The target was a J domain-containing protein from Pentapetalae.

Target sequence: MLELDKNYEIQDENLERKYKDWQKKLHPDLVHSKSQREREYAAEQSARVIEAYRTLTNPLSRAIYILKLEGIDVNEEETVSDPELLTEIMEIREAVEDAADSKALNEILSPVQEKLIQWSMSFANTFRNQKFDEALNCIRRMTYYDRVNKEIMKKL

Starting nanobody, numbered sequentially: QVQLVEYGGGSVQAGGYLRLSCVASGSISSIKAFGWYRQAPGKERELVASIGRGGSTGYADSVKGRFTISRDNAKNTVYLQMNSLKPEDTAVYYCAAATSRFLTADYWGQGTQVTVSS

Co-folded model of the target and the binder:
Amino acid sequence: MLELDKNYEIQDENLERKYKDWQKKLHPDLVHSKSQREREYAAEQSARVIEAYRTLTNPLSRAIYILKLEGIDVNEEETVSDPELLTEIMEIREAVEDAADSKALNEILSPVQEKLIQWSMSFANTFRNQKFDEALNCIRRMTYYDRVNKEIMKKL
Amino acid sequence: QVQLVEYGGGSVQAGGYLRLSCVASGSISSIKAFGWYRQAPGKERELVASIGRGGSTGYADSVKGRFTISRDNAKNTVYLQMNSLKPEDTAVYYCAAATSRFLTADYWGQGTQVTVSS
């Protein structure tokens, strides 16, 4: 549906354009005069396009997808032997729990997103250099930051 | 648009040091992170250090403990302090910026040559 190569470094404009083109064809407002079968098909295809777009625009989901194309399955439940990382994550979660308002939450969110950026850059580099063990290590660290990012976004 | 210009490359003997700088201009507020990359002859470009807007840093294992990335927000400048240089550090060093929501580098400088002789 979205035709993308194995390149982790995808141009925003190309992906956004493809997504918008599909949404125009499948948007329920544009098909409401069609038969029930056609509306159901359009809604199903729109949901598939939305899911593909979310996967490709999330750094962790895209990294996992790209490794899968190389035949490497990622175990997202695998833990990291890094006490400093685990302590950092625990402290972030405590701060999120204690946060009183959206300003406090955004102050916690910014460093988390910076770490996601840094590990995403490391993944792109290690994947390009075919260092797949190191790329997997990047994904495991991104998993922790991605989970906390989602926890913060839910409270906003 | 973001423009990046590197300074500070040159030749040094093994064990020496160099400090690179990268001056950013243009749409600086859109930059989420900076990276220093290097490319040796016949090799792929590799990320050696990164720094986020809030100052978080990351390093490749090959330079950890020897290289330090830092930034001066007032000058819109990112630095790479390279200590205990080895002949293996010989490369063209590139500054890069990540502005995309895909969180990968999308702006690049022209590069500066670093040569470390034994």
């Amino acid at each position: 549906m979205l035709e993308l190569d194995k390149n982790y470094e995808i141009q925003d404009e190309n992906l956004e354009r493809k997504y918008k083109d599909w949404q125009k064809k499948l948007h329920p407002d544009l098909v409401h005069s069609k038969s029930q079968r056609e509306r159901e098909y359009a809604a199903e295809q729109s949901a598939r396009v939305i899911e593909a777009y979310r996967t490709l625009t999330n750094p962790l989901s895209r990294a996992i997808y790209i490794l899968k194309l190389e035949g490497i399955d990622v175990n997202e439940e695998e833990t990291v032997s890094d006490p400093e990382l685990l302590t950092e994550i625990m402290e972030i979660r405590e701060a999120v729990e204690d946060a009183a308002d959206s300003k406090a939450l955004n102050e916690i969110l910014s460093p988390v997103q910076e770490k996601l950026i840094q590990w995403s850059m490391s993944f792109a580099n290690t994947f390009r250099n075919q260092k797949f063990d190191e790329a997997l290590n990047c994904i495991r660290r991104m998993t922790y930051y991605d989970r906390v990012n989602k926890e913060i976004m839910k409270k906003l | 648009q973001v423009q990046l210009v590197e300074y500070g490359g040159g030749s040094v003997q093994a064990g020496g040091y160099l400090r690179l700088s990268c001056v950013a201009s243009g749409s600086i507020s859109s930059i989420k992170a900076f990276g220093w990359y290097r490319q040796a002859p016949g090799k792929e470009r590799e990320l050696v250090a990164s720094i986020g807007r809030g100052g978080s840093t990351g390093y490749a294992d090959s330079v950890k403990g020897r290289f330090t990335i830092s930034r001066d927000n007032a000058k819109n400048t990112v630095y790479l302090q390279m200590n205990s240089l080895k002949p293996e550090d010989t490369a063209v060093y590139y500054c890069a910026a990540a502005t995309s929501r895909f969180l990968t580098a999308d702006y690049w400088g022209q590069g500066t040559q670093v040569t470390v002789s034994s």

All structures and binding effects were computed, not measured, and may be mistaken.

## Mutant 1: G55S, F102Y

G55S with F102Y probably made no real difference to predicted affinity. In CDR3, Y102 added hydrogen bonds to target Y53 and R62 but lost phenylalanine's packing against target L15, perhaps an even trade. S55 in CDR2 only grazed target E114, as glycine had. Neither substitution was kept.

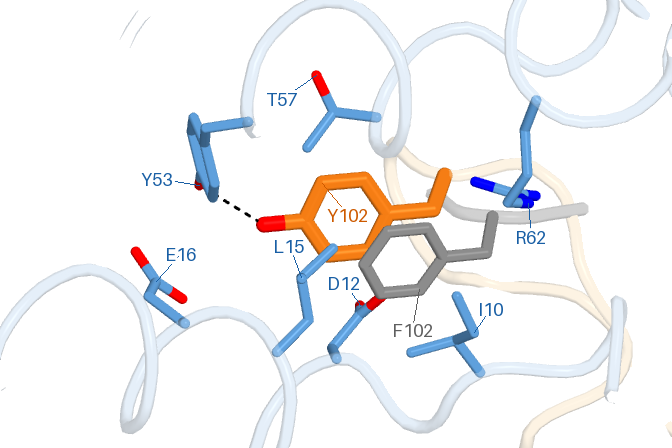
F102Y near target D12, L15, Y53 and R62, with the old side chain gray, the new one orange and target residues blue. Here and below, any dashes link polar atoms that lie close in one sampled model; the text follows the consensus of the predictions, so the two can differ.

## Mutant 2: G35W

Modeling suggested that G35W loosened binding, and it was discarded. The CDR1 glycine had lain just within reach of target M121. Tryptophan may have been too large there, although the mutant could not be placed reliably.

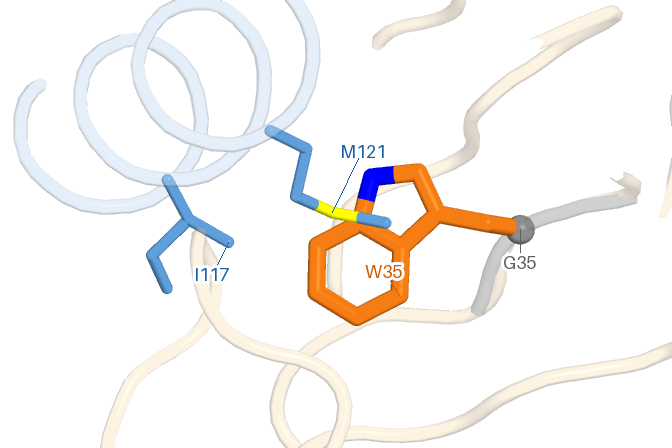
G35W overlaid on the earlier pose, beside target I117 and M121.

## Mutant 3: G55D, R101L

G55D and R101L left the predicted grip about the same and were not retained. CDR3 residue 101 exchanged a salt bridge to target E16 and a hydrogen bond to target Y53 for nonpolar contact with target P59, Q113, L116 and I117. Binder L103 lost packing against target P59 and I117, possibly offsetting this. D55 made no lasting contact.

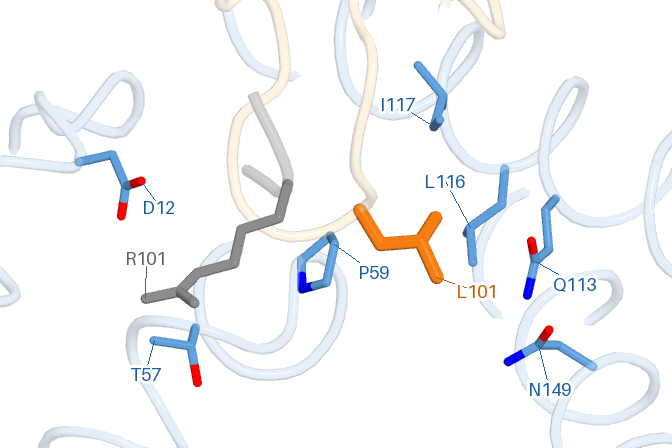
R101L near target P59, Q113, L116 and I117.

## Mutant 4: A33K, F34P

A33K with F34P gave a worse predicted binder. Both original CDR1 residues had lightly touched target M121, and the mutant's orientation was uncertain. A charge near this nonpolar surface, or proline distorting the backbone, could have been responsible. Both were dropped.

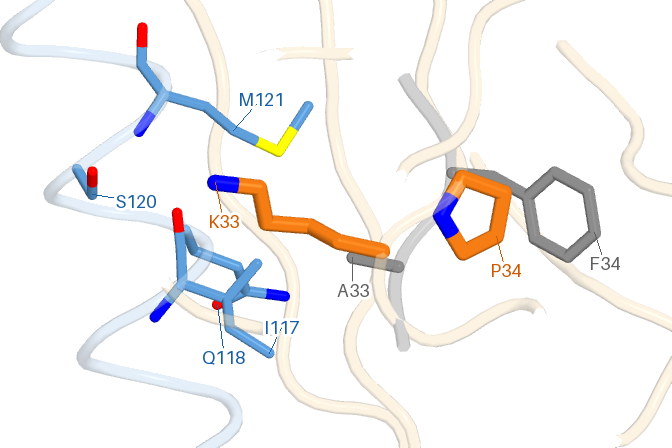
A33K and F34P overlaid on the earlier pose, near target I117 and M121.

## Mutant 5: R53H, S56E, T104N

R53H, S56E and T104N probably lowered predicted affinity and were rejected. Binder R53 and S56 had made backbone hydrogen bonds with target E114 and Q118, respectively, while T104 had rested against target Y8 and E9. No dependable complex emerged, but E56 may have been repelled by target E114.

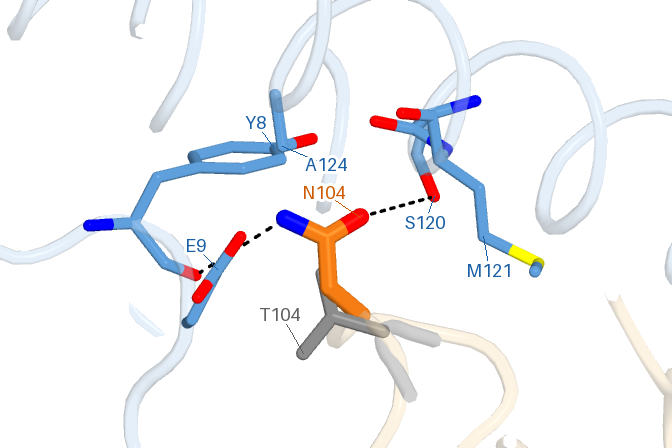
T104N near target Y8, E9 and A124.

## Mutant 6: G52Y, S56T

The model indicated that G52Y with S56T weakened binding, so the pair was set aside. The binding geometry was unresolved. Threonine was a modest change, whereas tyrosine may have crowded CDR2 where glycine had skimmed target E114 and Q118.

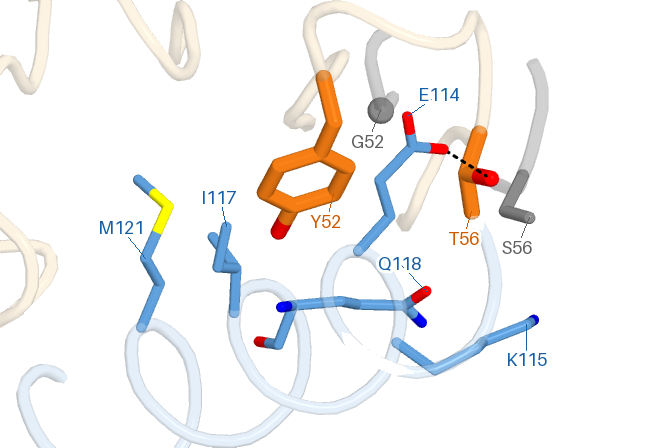
G52Y and S56T near target E114, K115 and Q118.

## Mutant 7: A33G, G52A, A98F

A33G, G52A and A98F loosened the predicted grip and were not kept. The original small residues had brushed the target helix around E114, I117 and M121. Without a trustworthy structure, the loss could not be assigned among added CDR1 flexibility, a lost CDR2 glycine and a bulky CDR3 ring.

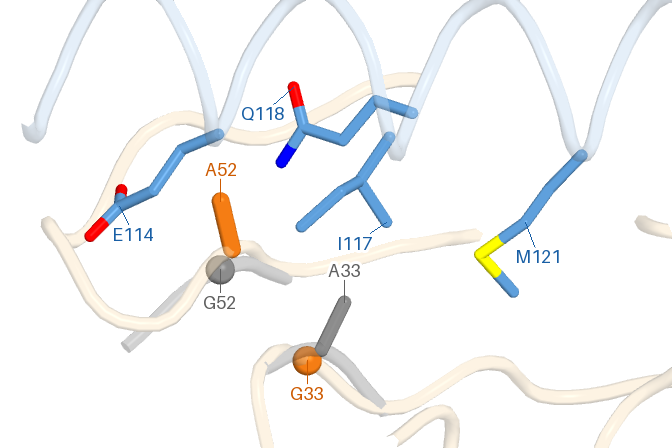
G52A and A33G overlaid on the earlier pose, near target E114, I117, Q118 and M121.

## Mutant 8: G35L, G58S, L103Y

G35L, G58S and L103Y produced a poorer predicted binder, which was discarded. Binder L103 had nestled against target P59, L116 and I117, while G35 and G58 had made only faint contact. The new contacts were indeterminate, though the loss again accompanied a larger residue at position 35.

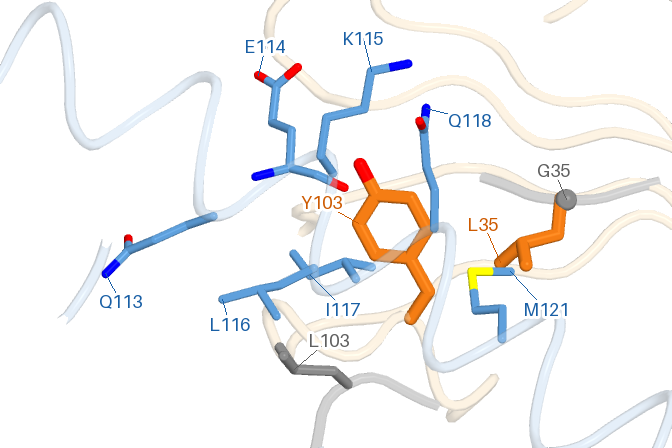
L103Y and G35L overlaid on the earlier pose, near target L116, I117 and M121.

## Mutant 9: G54V, G55Y, T57V

G54V, G55Y and T57V probably cost predicted affinity and were dropped. Binder G54 had formed a backbone hydrogen bond with target E114, and T57 had approached target K115 and Q118. The mutant lacked a well-defined placement; more hydrophobic side chains may have suited this polar patch poorly.

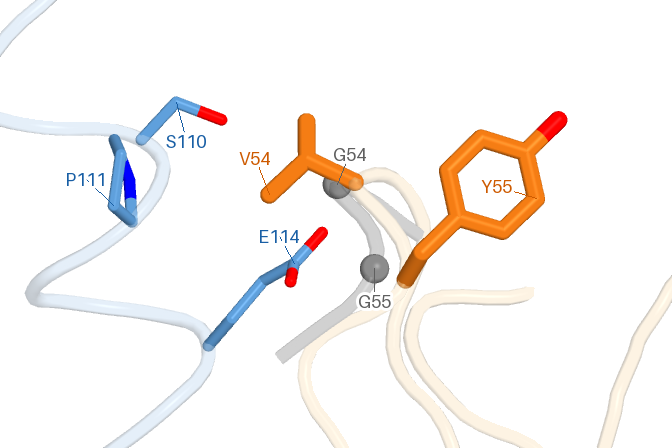
G54V and G55Y near target S110, P111 and E114.

## Mutant 10: G54T, S56T

The modeled complex suggested that G54T with S56T tightened binding greatly. Both CDR2 threonines kept the earlier backbone hydrogen bonds and added side-chain hydrogen bonds and packing with target E114. T56 also lay against target K115. Threonine's hydroxyl and methyl groups plausibly matched the charged tips and aliphatic stems of these residues. This became the best design so far.

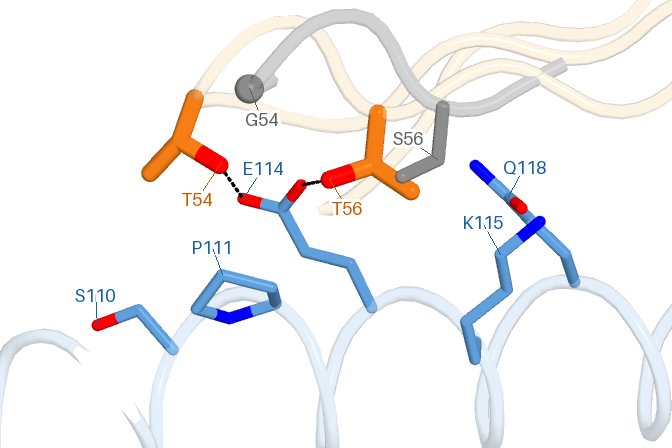
S56T and G54T near target E114, K115 and Q118.

## Mutant 11: T56N, R101D

T56N and R101D weakened the predicted hold, and both were rejected. N56 retained contact with target K115 and Q118 but lost threonine's interactions with target E114. D101 gave up the salt bridge to target E16 and the hydrogen bond to target Y53. Either loss could have mattered.

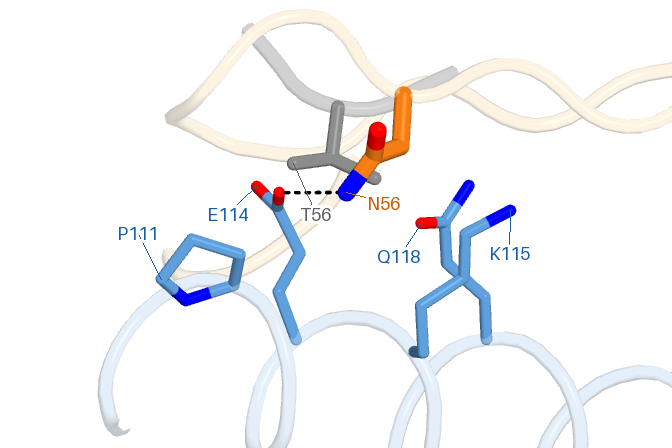
T56N near target E114, K115 and Q118.

## Mutant 12: T104D

T104D gave a better predicted binder and was carried forward. In the best design so far, this CDR3 threonine had rested against target A124. Aspartate preserved that contact and added a salt bridge to target R128, the likely source of the gain.

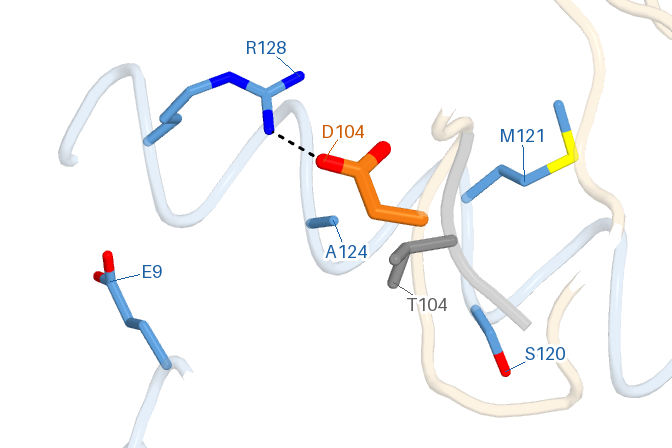
T104D near target A124 and R128.

## Mutant 13: G35H, L103F

G35H with L103F probably caused a large loss of predicted affinity. Binder L103 had been contacting target P59 and R62, but the mutant yielded no credible arrangement. Histidine was another bulky replacement for G35 beside target M121, which suggested crowding. The pair was not adopted.

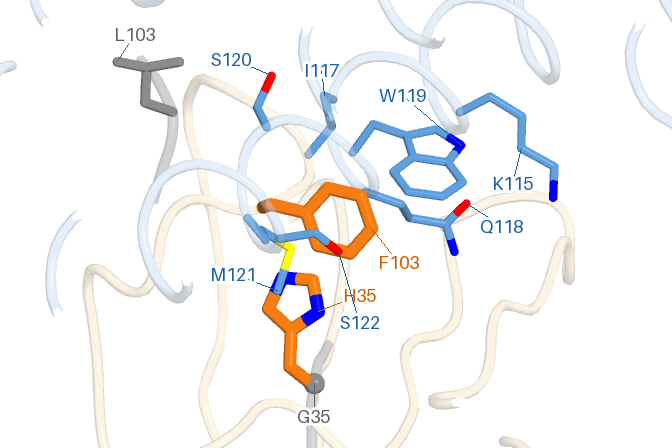
L103F and G35H overlaid on the earlier pose, near target I117, S120 and M121.

## Mutant 14: A33V, L103F

Modeling indicated that A33V with L103F strengthened binding, and both were kept. V33 turned alanine's marginal contact into packing against target E114, I117, Q118 and M121. F103 reached beyond target P59 and R62 to A63, S120, F123 and A124, adding a backbone hydrogen bond with S120. Both apparently filled available space, which made G35H the likelier cause of the previous loss.

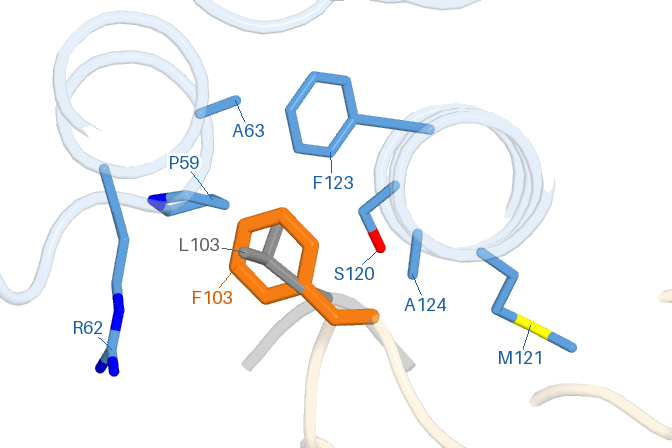
L103F near target P59, R62, A63, S120, F123 and A124.

## Mutant 15: K32R, T54R, F102N

K32R, T54R and F102N sharply loosened the predicted grip and were discarded. Binder F102 had by then settled against target P59, L116, I117 and S120; asparagine replaced that packing with a hydrogen bond to target R62. R54 lost threonine's side-chain hydrogen bond to target E114, while R32 gained one to target Q113. Removing the aromatic ring plausibly hurt, although its effect was not isolated.

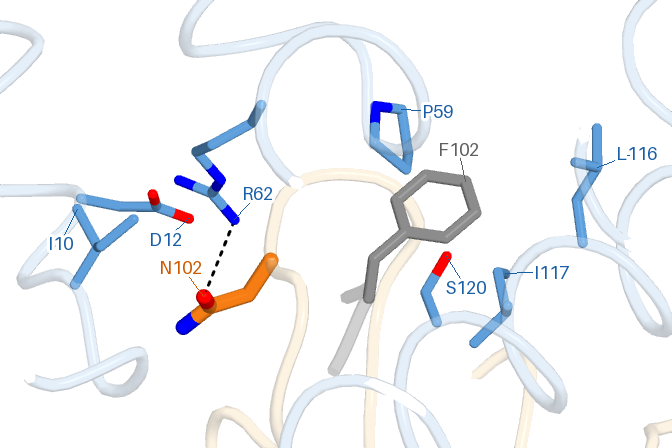
F102N near target P59, R62, L116 and I117.

## Mutant 16: G58L, A98V, R101G

G58L, A98V and R101G made a better predicted binder and were carried forward together. L58 in CDR2 lay against target Q118 and W119, and V98 in CDR3 against target I117 and M121, where their smaller predecessors had hardly reached. Added nonpolar contact probably helped. Binder R101 no longer held its salt bridge in the best design so far, so glycine sacrificed little.

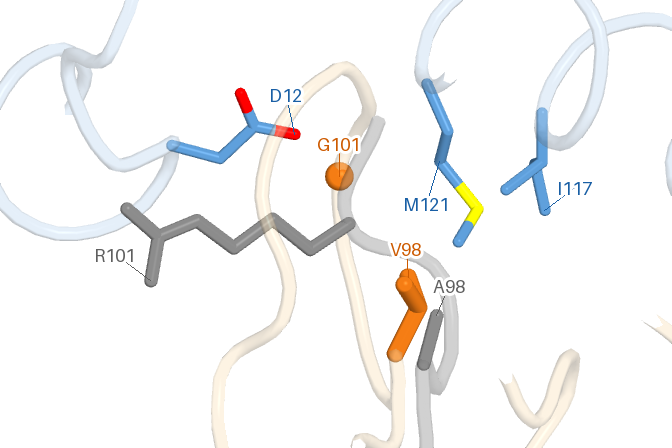
R101G and A98V near target D12, I117 and M121.

## Mutant 17: V33T, G55Y

V33T with G55Y probably reduced predicted affinity, and neither was kept. T33 retained contact with target M121 but lost valine's packing against target I117 and Q118, suggesting that a hydroxyl was a poor replacement for a methyl there. Y55, like glycine, scarcely met target E114.

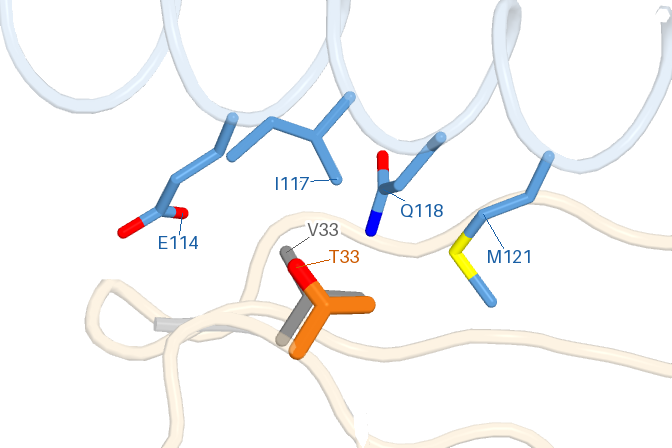
V33T near target I117, Q118 and M121.

## What the predictions favored

Mutant 16 was the best design overall, with far stronger predicted binding than the start. It carried A33V, G54T, S56T, G58L, A98V, R101G, L103F and T104D.

Final sequence: QVQLVEYGGGSVQAGGYLRLSCVASGSISSIKVFGWYRQAPGKERELVASIGRTGTTLYADSVKGRFTISRDNAKNTVYLQMNSLKPEDTAVYYCAAVTSGFFDADYWGQGTQVTVSS

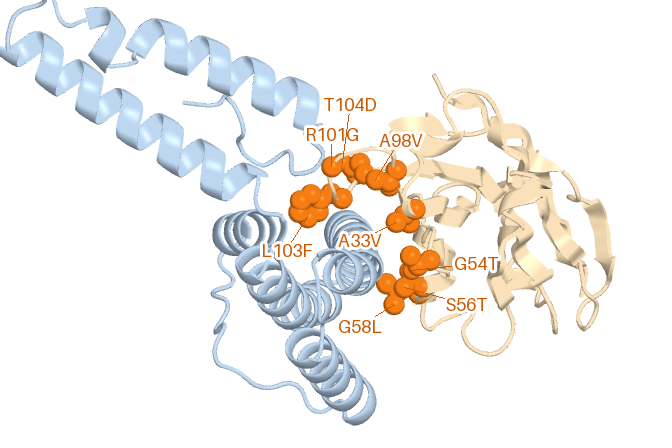
The final complex, with the target pale blue, the binder pale orange and side chains that differ from the start as orange spheres.

The predictions favored nonpolar coverage of the target helix bearing I117 and M121. Binder V33 and V98 met these residues, supported by framework Y37 and L47, while L58 covered target Q118 and W119. Aromatic rings at binder positions 102 and 103 suited the surface between target P59 and that helix. At the polar edges, the models preferred threonines at binder positions 54 and 56, facing target E114, and aspartate at 104, facing target R128.

Larger residues at binder position 35 consistently accompanied predicted losses. So did replacing G52, placing polar residues at 33 or removing the ring at 102, although these were tested only in combination. Binder position 55 offered little contact with any side chain tried.